# Side-chain swaps in a minibinder against a Haliotis phosphatase-like protein

The target was phosphatidylglycerophosphatase and protein-tyrosine phosphatase 1-like, from Haliotis.

Target sequence: MSMFAKIAFYPTVGYTLFMAQVSSRKYYNRINDTVVLGALPIKWILKELTAKESVTALVSVNENFELESLVPSKEDLRQRGIDQLQLPTVDYVGTPSQDNIRRAVDFITKYREKKETVYVHCKAGRTRSSTVVACYLMETYNYTPEQAVDFIKARRPHVWIREKQWNSIRTFYREIHKDPVSG

Starting binder sequence: DDEDDERDEDLEERLEDLVVIFREFLKAIKEFKEENDDGDDEEEEAVSFSTRQMKAFLKGALRYFRRNRRRGFDRLFRSLRRALRELYRIPR

Folding the sequences together gives this model.
């Protein structure tokens, strides 16, 4: 774990909260009936998500340290009736692994089938988490990578999909469109 | 009335969360200084940038909550002001 990632983390959370108060950027946005996409669910935000968006599950696309101080523990969440899938993912330089994306998409699909809402988040809700949501939309709606990203941007304009995220999204697209027989 | 009281409770909870964010940032800075006595230019730039972001955040938060000041916010408001003063004491 980089000491600098930890130092930069808290100001970024503060900035995201600040921008949600003073600009058109929202801390979180509903993407569809199942998915809400956003930034770190600090206690106040989590209270809103459960009360106003009916969130019952989280997909946390974060490094472990990002969840330690500001997000209730997995056990605390469970006691509140909130399930959590943690997918350790390094900020700035990493994207979720293809295995973790598959786990996330399957987890979200489970809750879609239950007609429940999942909050998919990272630190700022712009890059790591939006990558996961794009892949979910591709599989669920049979979207192309471009259609999935456009759908997200229409609802959360400040998502930030860079070359690494595009590569990850396109890799997932190819995997779900492979012939069922090895190839 | 009941809606104003509920809004005041929500605002107080938001202020408490902001104080936690700041306290953890200061803790991270202290840990960095204790473990890194020479620092290179990239490390110093990263700390300086993060500190400027936190200063901007605290200034904005203080401005916002001053406009929405309620009875009972004074302790938390003073904590945020102290936090901002502590950030200006961090050498570059």
């Amino acid at each position: 774990m980089s000491m600098f990632a930890k130092i930069a983390f808290y100001p970024t959370v503060g900035y995201t909260l600040f921008m949600a108060q003073v600009s058109s950027r929202k801390y979180y946005n509903r993407i569809n009936d199942t998915v809400v996409l956003g930034a770190l669910p600090i206690k106040w935000i989590l209270k809103e998500l459960t009360a106003k968006e009916s969130v019952t599950a989280l997909v946390s696309v974060n490094e472990n340290f990002e969840l330690e101080s500001l997000v209730p523990s997995k056990e605390d969440l469970r006691q509140r009736g909130i399930d959590q899938l943690q997918l350790p993912t390094v900020d700035y330089v990493g994207t979720p692994s293809q295995d973790n994306i598959r786990r996330a998409v399957d987890f979200i699909t489970k809750y879609r089938e239950k007609k429940e809402t999942v909050y998919v988040h990272c630190k700022a809700g712009r890059t790591r988490s939006s990558t996961v949501v794009a892949c979910y939309l591709m599989e669920t709606y049979n979207y192309t990578p471009e259609q999935a990203v456009d759908f997200i941007k229409a609802r959360r304009p400040h998502v930030w999909i860079r070359e690494k995220q595009w590569n990850s999204i396109r890799t997932f697209y190819r995997e779900i469109h492979k012939d069922p027989v090895s190839g | 009335d009941d809606e104003d009281d509920e809004r005041d409770e929500d605002l107080e909870e938001r202020l408490e969360d902001l104080v936690v964010i700041f306290r953890e940032f200061l803790k991270a800075i202290k840990e960095f200084k204790e473990e890194n006595d020479d620092g290179d230019d990239e490390e110093e730039e990263a700390v300086s940038f993060s500190t400027r972001q936190m200063k901007a955040f605290l200034k904005g938060a203080l401005r916002y909550f001053r406009r929405n000041r309620r009875r009972g916010f004074d302790r938390l408001f003073r904590s945020l002001r102290r936090a901002l003063r502590e950030l200006y004491r961090i050498p570059r």

All structures were predicted, and every statement about binding rests on scoring those modelled interfaces rather than on measurement.

## Round 1: D17S, E24L, E31Q

These swaps removed acidic side chains from helix 1 of the starting binder, whose uncertain placement left its contacts unknown. The variant ranked about level and was equally hard to place. The starting design remained the template, the best design so far and the basis for the next round.

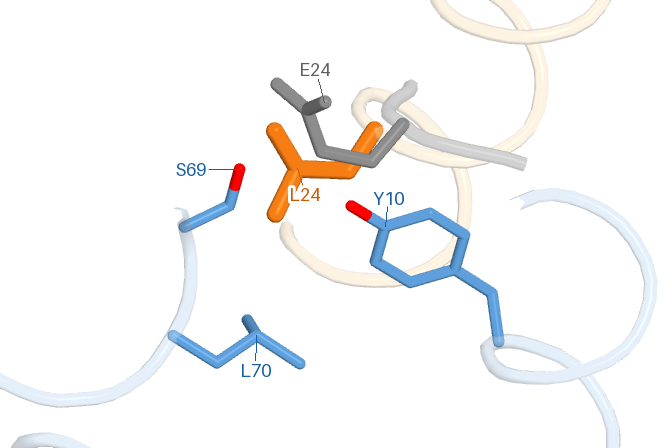
Binder swap E24L near target Y10, S69 and L70, with the old side chain gray, the new one orange and target residues blue. The close-ups each come from a single predicted structure, whose polar contacts are dashed; the discussion ignores those that don't recur across predictions.

## Round 2: E24L, S50Q, F57M

E24L was paired with helix 2 swaps S50Q and F57M, again with no known prior contacts. This design was predicted to bind better and became the template.

It docked convincingly: L24 lay against target Y10, S69 and L70, Q50 against target I7, A8 and P11, and M57 against target G14, Y15 and F18. Leucine plausibly suited this largely nonpolar surface better than glutamate, although E24L had not sufficed in round 1's combination.

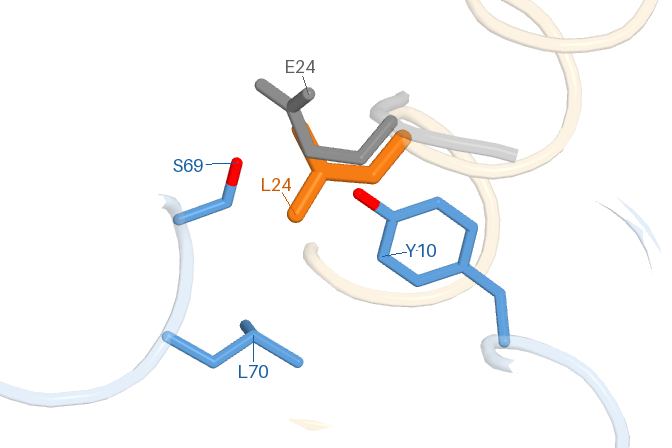
E24L beside target Y10, S69 and L70.

## Round 3: F25H

Binder F25, in helix 1, rested on target I7, Y10 and P11. Histidine there was predicted to be severely damaging and was not kept. The binder lost its defined placement, suggesting that a smaller, polar ring could not replace phenylalanine on this hydrophobic patch.

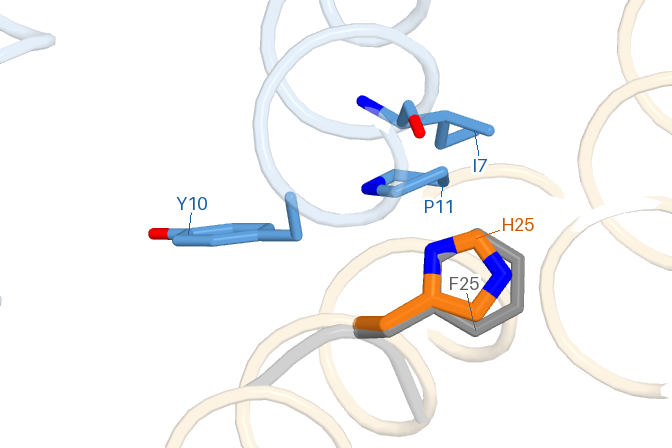
F25H with target I7, Y10 and P11.

## Round 4: R14S, F25Y, F32G

Alongside F25Y, the swaps replaced binder R14, which touched target W44 and formed a salt bridge with E48, and binder F32, which covered target M3 and I7. The variant ranked far lower and was discarded.

No reliable complex emerged. The lost charge pair, the added hydroxyl at 25 and the helix-weakening glycine at 32 could each have contributed.

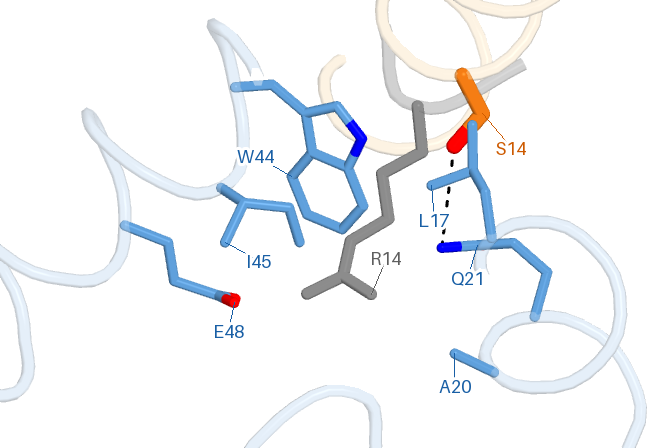
R14S amid target L17, A20, Q21, W44, I45 and E48.

## Round 5: D17G, E43D, A61Q

Binder D17 contacted target I42 and hydrogen-bonded to the W44 backbone. In binder helix 2, E43 had no consistent partner and A61 touched target F18. The swaps were expected to hurt, so the template stood.

G17 only grazed target W44, D43 stayed unengaged, and Q61 kept its contact while hydrogen-bonding to target Q21. Binder L11, L18 and I21 also lost contacts, so removing the aspartate may have loosened helix 1.

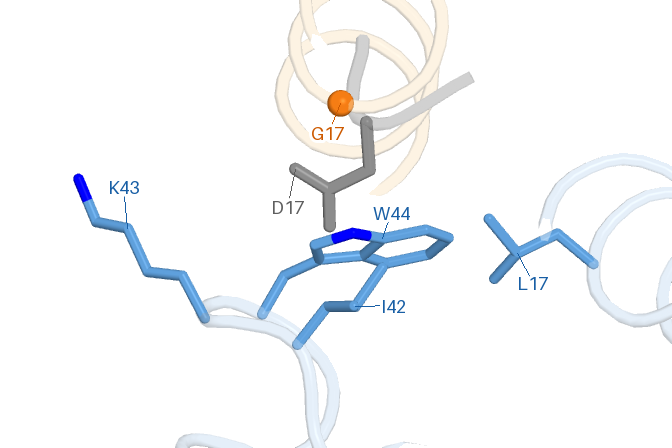
D17G near target L17, I42, K43 and W44.

## Round 6: R14P, L24I, F25L

This round altered binder R14, the partner of target W44 and E48, plus L24 and F25, which flanked target Y10. The result was far inferior by the score and was dropped.

Its docking was unresolved. Proline probably disturbed the helix while removing the salt bridge, and leucine lacked phenylalanine's flat face, but these effects were not separated.

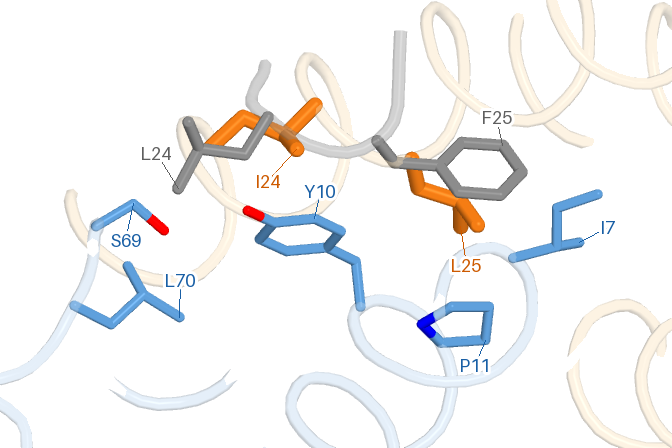
F25L and L24I with target I7, Y10, P11, S69 and L70.

## Round 7: E6Y, A61V, Y64F

Binder E6 lay at the edge of target K52, A61 touched target F18, and Y64 met both F18 and V22. The variant was predicted to bind worse and was set aside.

V61 and F64 retained their partners, while Y6 found none. Binder D10 lost its salt bridge to target K52, and D17 its bond to the target W44 backbone. These indirect polar losses may account for the decline.

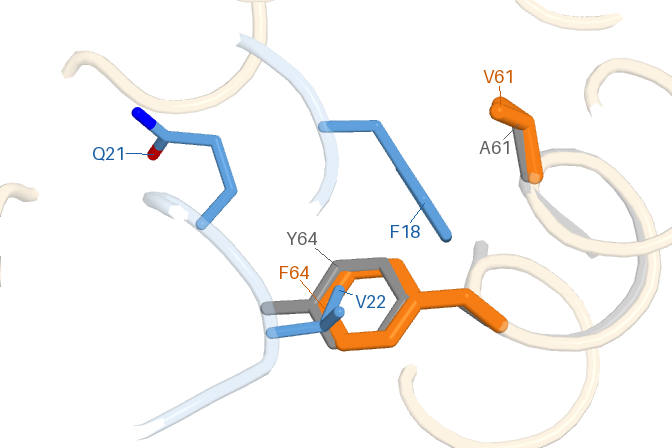
Y64F and A61V against target F18, Q21 and V22.

## Round 8: F25M, F32L, M54R

All the replaced binder residues made nonpolar contacts: F25 with target I7, Y10 and P11, F32 with M3 and I7, and M54 with P11. The combination was expected to hurt greatly and was not adopted.

The model could not settle on a complex. Removing aromatic rings while bringing a charge toward target P11 likely undermined the hydrophobic centre.

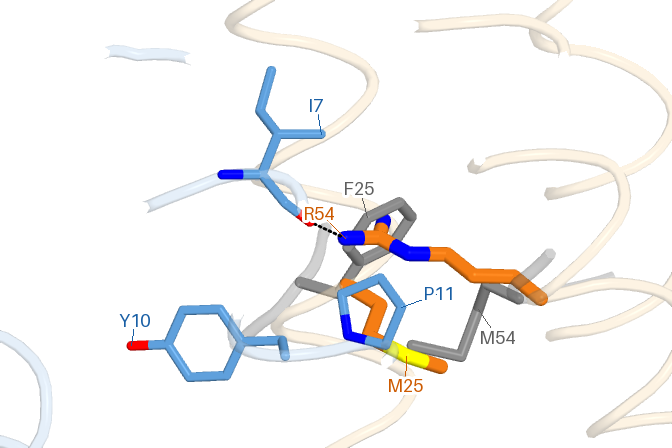
F25M and M54R beside target I7, Y10 and P11.

## Round 9: I21V

Binder I21, in helix 1, sat among target Y10, V13, G14 and L70. Trimming it to valine was predicted to be advantageous, giving a new template.

V21 kept those partners except G14. Binder E16 gained packing and a hydrogen bond with target W44, and binder R14 shifted from W44 to I45. The shorter side chain may have let the helix seat more favorably.

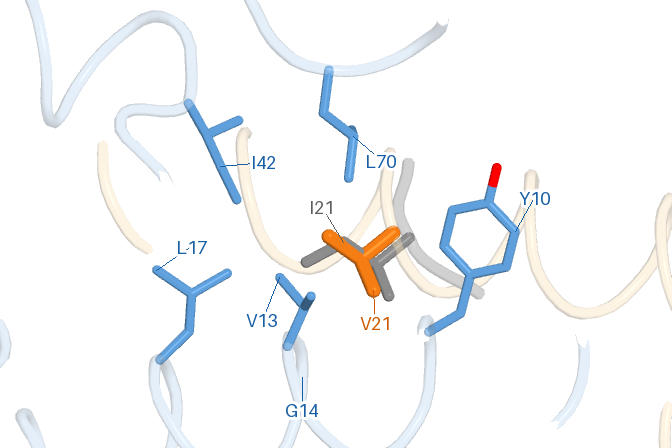
I21V surrounded by target Y10, V13, G14, L17, I42 and L70.

## Round 10: E6F, F25R, A46D

In this template, binder E6 formed a salt bridge with target K52, F25 covered its usual patch, and A46 touched target F4. The variant ranked much lower and went no further.

Its position on the target became uncertain, plausibly because charges now faced nonpolar residues and the salt bridge was removed.

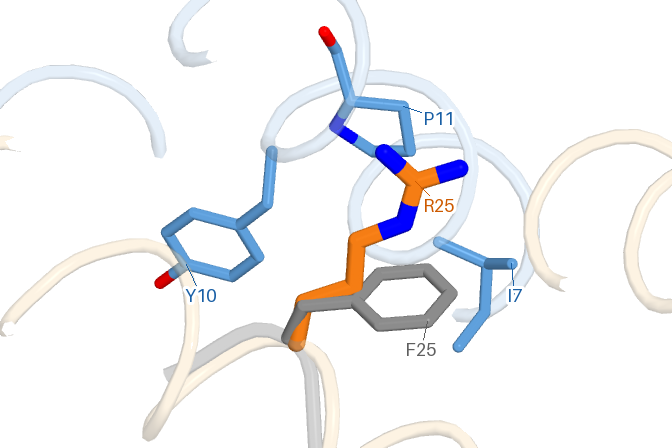
F25R, laid onto the earlier design's pose, with target I7, Y10 and P11.

## Round 11: F22V, E34R, F73L

Binder F22 and E34 in helix 1, and F73 in helix 3, had no persistent target contacts. The variant was superior by the score, and all its swaps were carried forward.

The new side chains likewise stayed off the target. Binder Y64 gained a hydrogen bond to target Q21, while binder R14, E16 and M57 each lost some packing. The contacts did not clearly explain the gain.

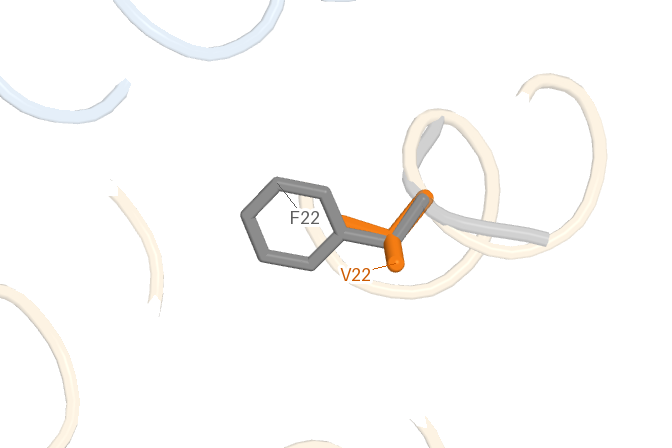
F22V, with no target residue close enough to be drawn.

## Round 12: L18I, E31K, M57R

Binder L18 contacted target G14 and L17, E31 touched target M3, and M57 lay over target G14 and F18. Predicted binding was far worse, leaving the template unchanged.

No dependable binding geometry remained. Arginine facing a nonpolar surface was a likely cause, though altered branching at 18 or charge reversal at 31 could also have mattered.

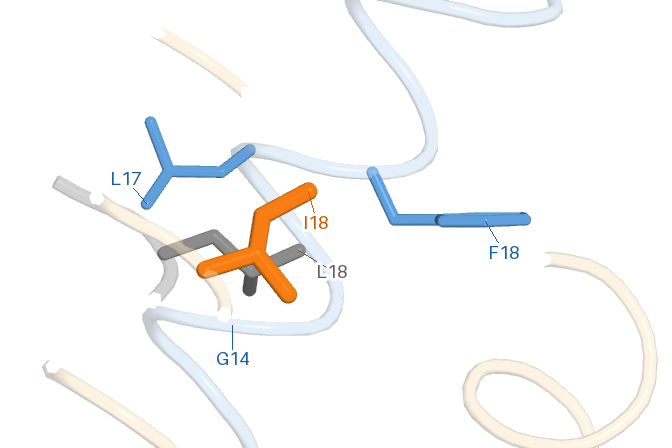
L18I near target G14, L17 and F18.

## Round 13: A28V, T51I, L76N

Binder A28, in helix 1, reached only target Y10, while T51 and L76 had no regular partners. This design ranked higher and became the template.

V28 extended to target M3, K6 and I7 as well, whereas I51 and N76 stayed clear. Binder E16 gained a salt bridge to target K43 and packing on W44, binder V47 met target F4, and binder E13 lost its pairing with target K47. Valine probably filled spare space, though it was never tested alone.

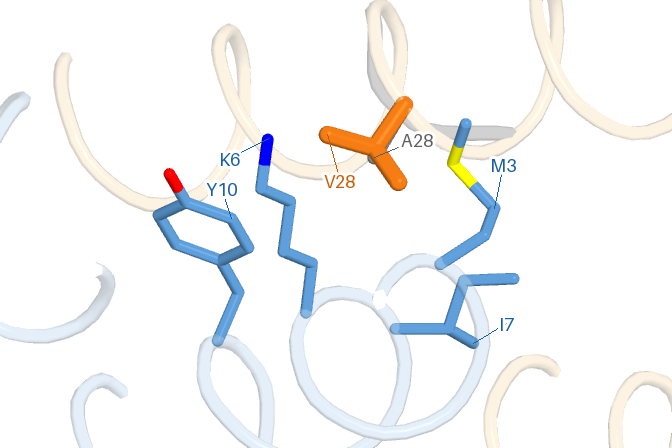
A28V against target M3, K6, I7 and Y10.

## Round 14: D17A, F25H, M54Q

Binder D17 packed against target L17, I42 and W44 and hydrogen-bonded to the W44 and I45 backbone. F25 and M54 shared target Y10 and P11. The swaps were predicted to be highly damaging and were rejected.

This time H25 kept phenylalanine's partners and bonded to the target I7 backbone. However, A17 lost the backbone bonds, Q54 scarcely reached target P11, and binder E16 lost its polar links. New interactions at binder E13 and R14 apparently could not offset these losses and the more polar centre.

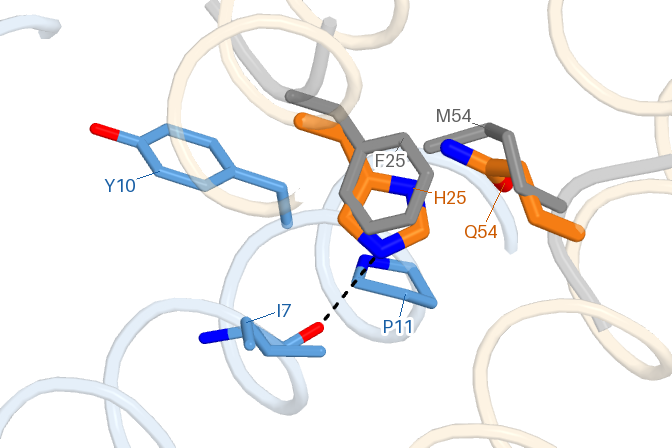
F25H and M54Q with target I7, Y10 and P11.

## Round 15: R14N, F25V, Q50I

Binder R14 touched target I45 and paired with E48, while F25 and Q50 converged on target I7 and P11. The variant was expected to bind far worse and was not retained.

It could not be placed reliably. Losing the ring and the salt bridge were plausible causes, leaving the effect of Q50I unclear.

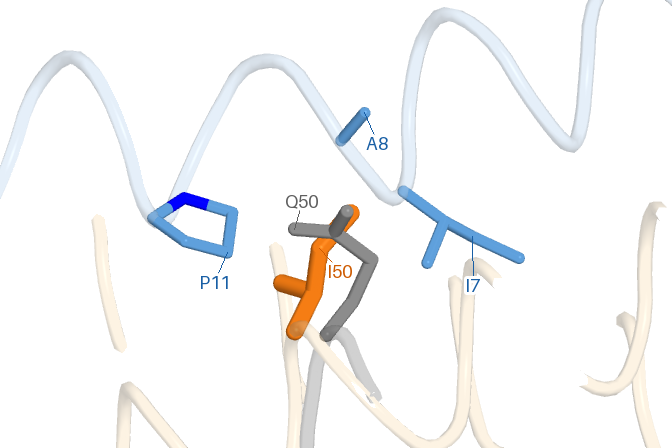
Q50I, laid onto the earlier design's pose, near target I7, A8 and P11.

## Final design and target preferences

The round 13 design was best overall, ranking far above the start with a confidently predicted interface. It carried I21V, F22V, E24L, A28V, E34R, S50Q, T51I, F57M, F73L and L76N.

Final binder sequence: DDEDDERDEDLEERLEDLVVVVRLFLKVIKEFKRENDDGDDEEEEAVSFQIRQMKAMLKGALRYFRRNRRRGLDRNFRSLRRALRELYRIPR

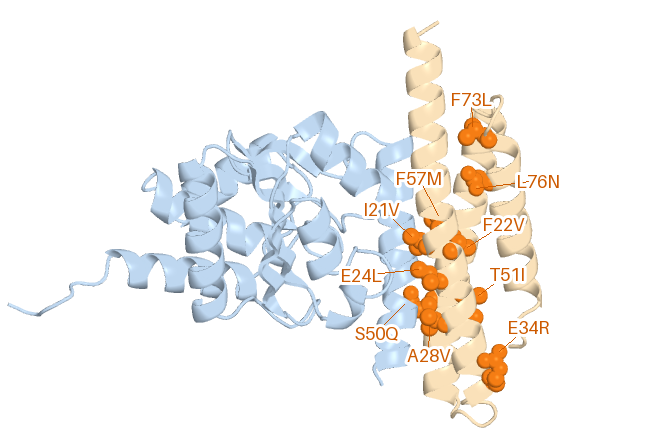
The whole final complex, with the target pale blue, the binder pale orange and side chains differing from the start as orange spheres.

The predictions favored a mostly nonpolar face along the target helix running from M3 to V22. At its centre was binder F25: every variant replacing it ranked far lower, although only histidine was tested alone. Valine was preferred to isoleucine at binder position 21. The best design also used aliphatic L18, L24 and V28, aromatic F32 and Y64, flexible, uncharged Q50, M54 and M57, and small A46 and A61.

Beside this face, the models favored polar anchors: binder D17 bonded to the target W44 and I45 backbone, and binder D10, R14 and E16 paired with target K52, E48 and K43, respectively. Mostly on the evidence of combined swaps, they argued against shortening R14 or D17, placing charges at binder positions 25, 46, 54 or 57, and putting glycine or proline into the contact helix.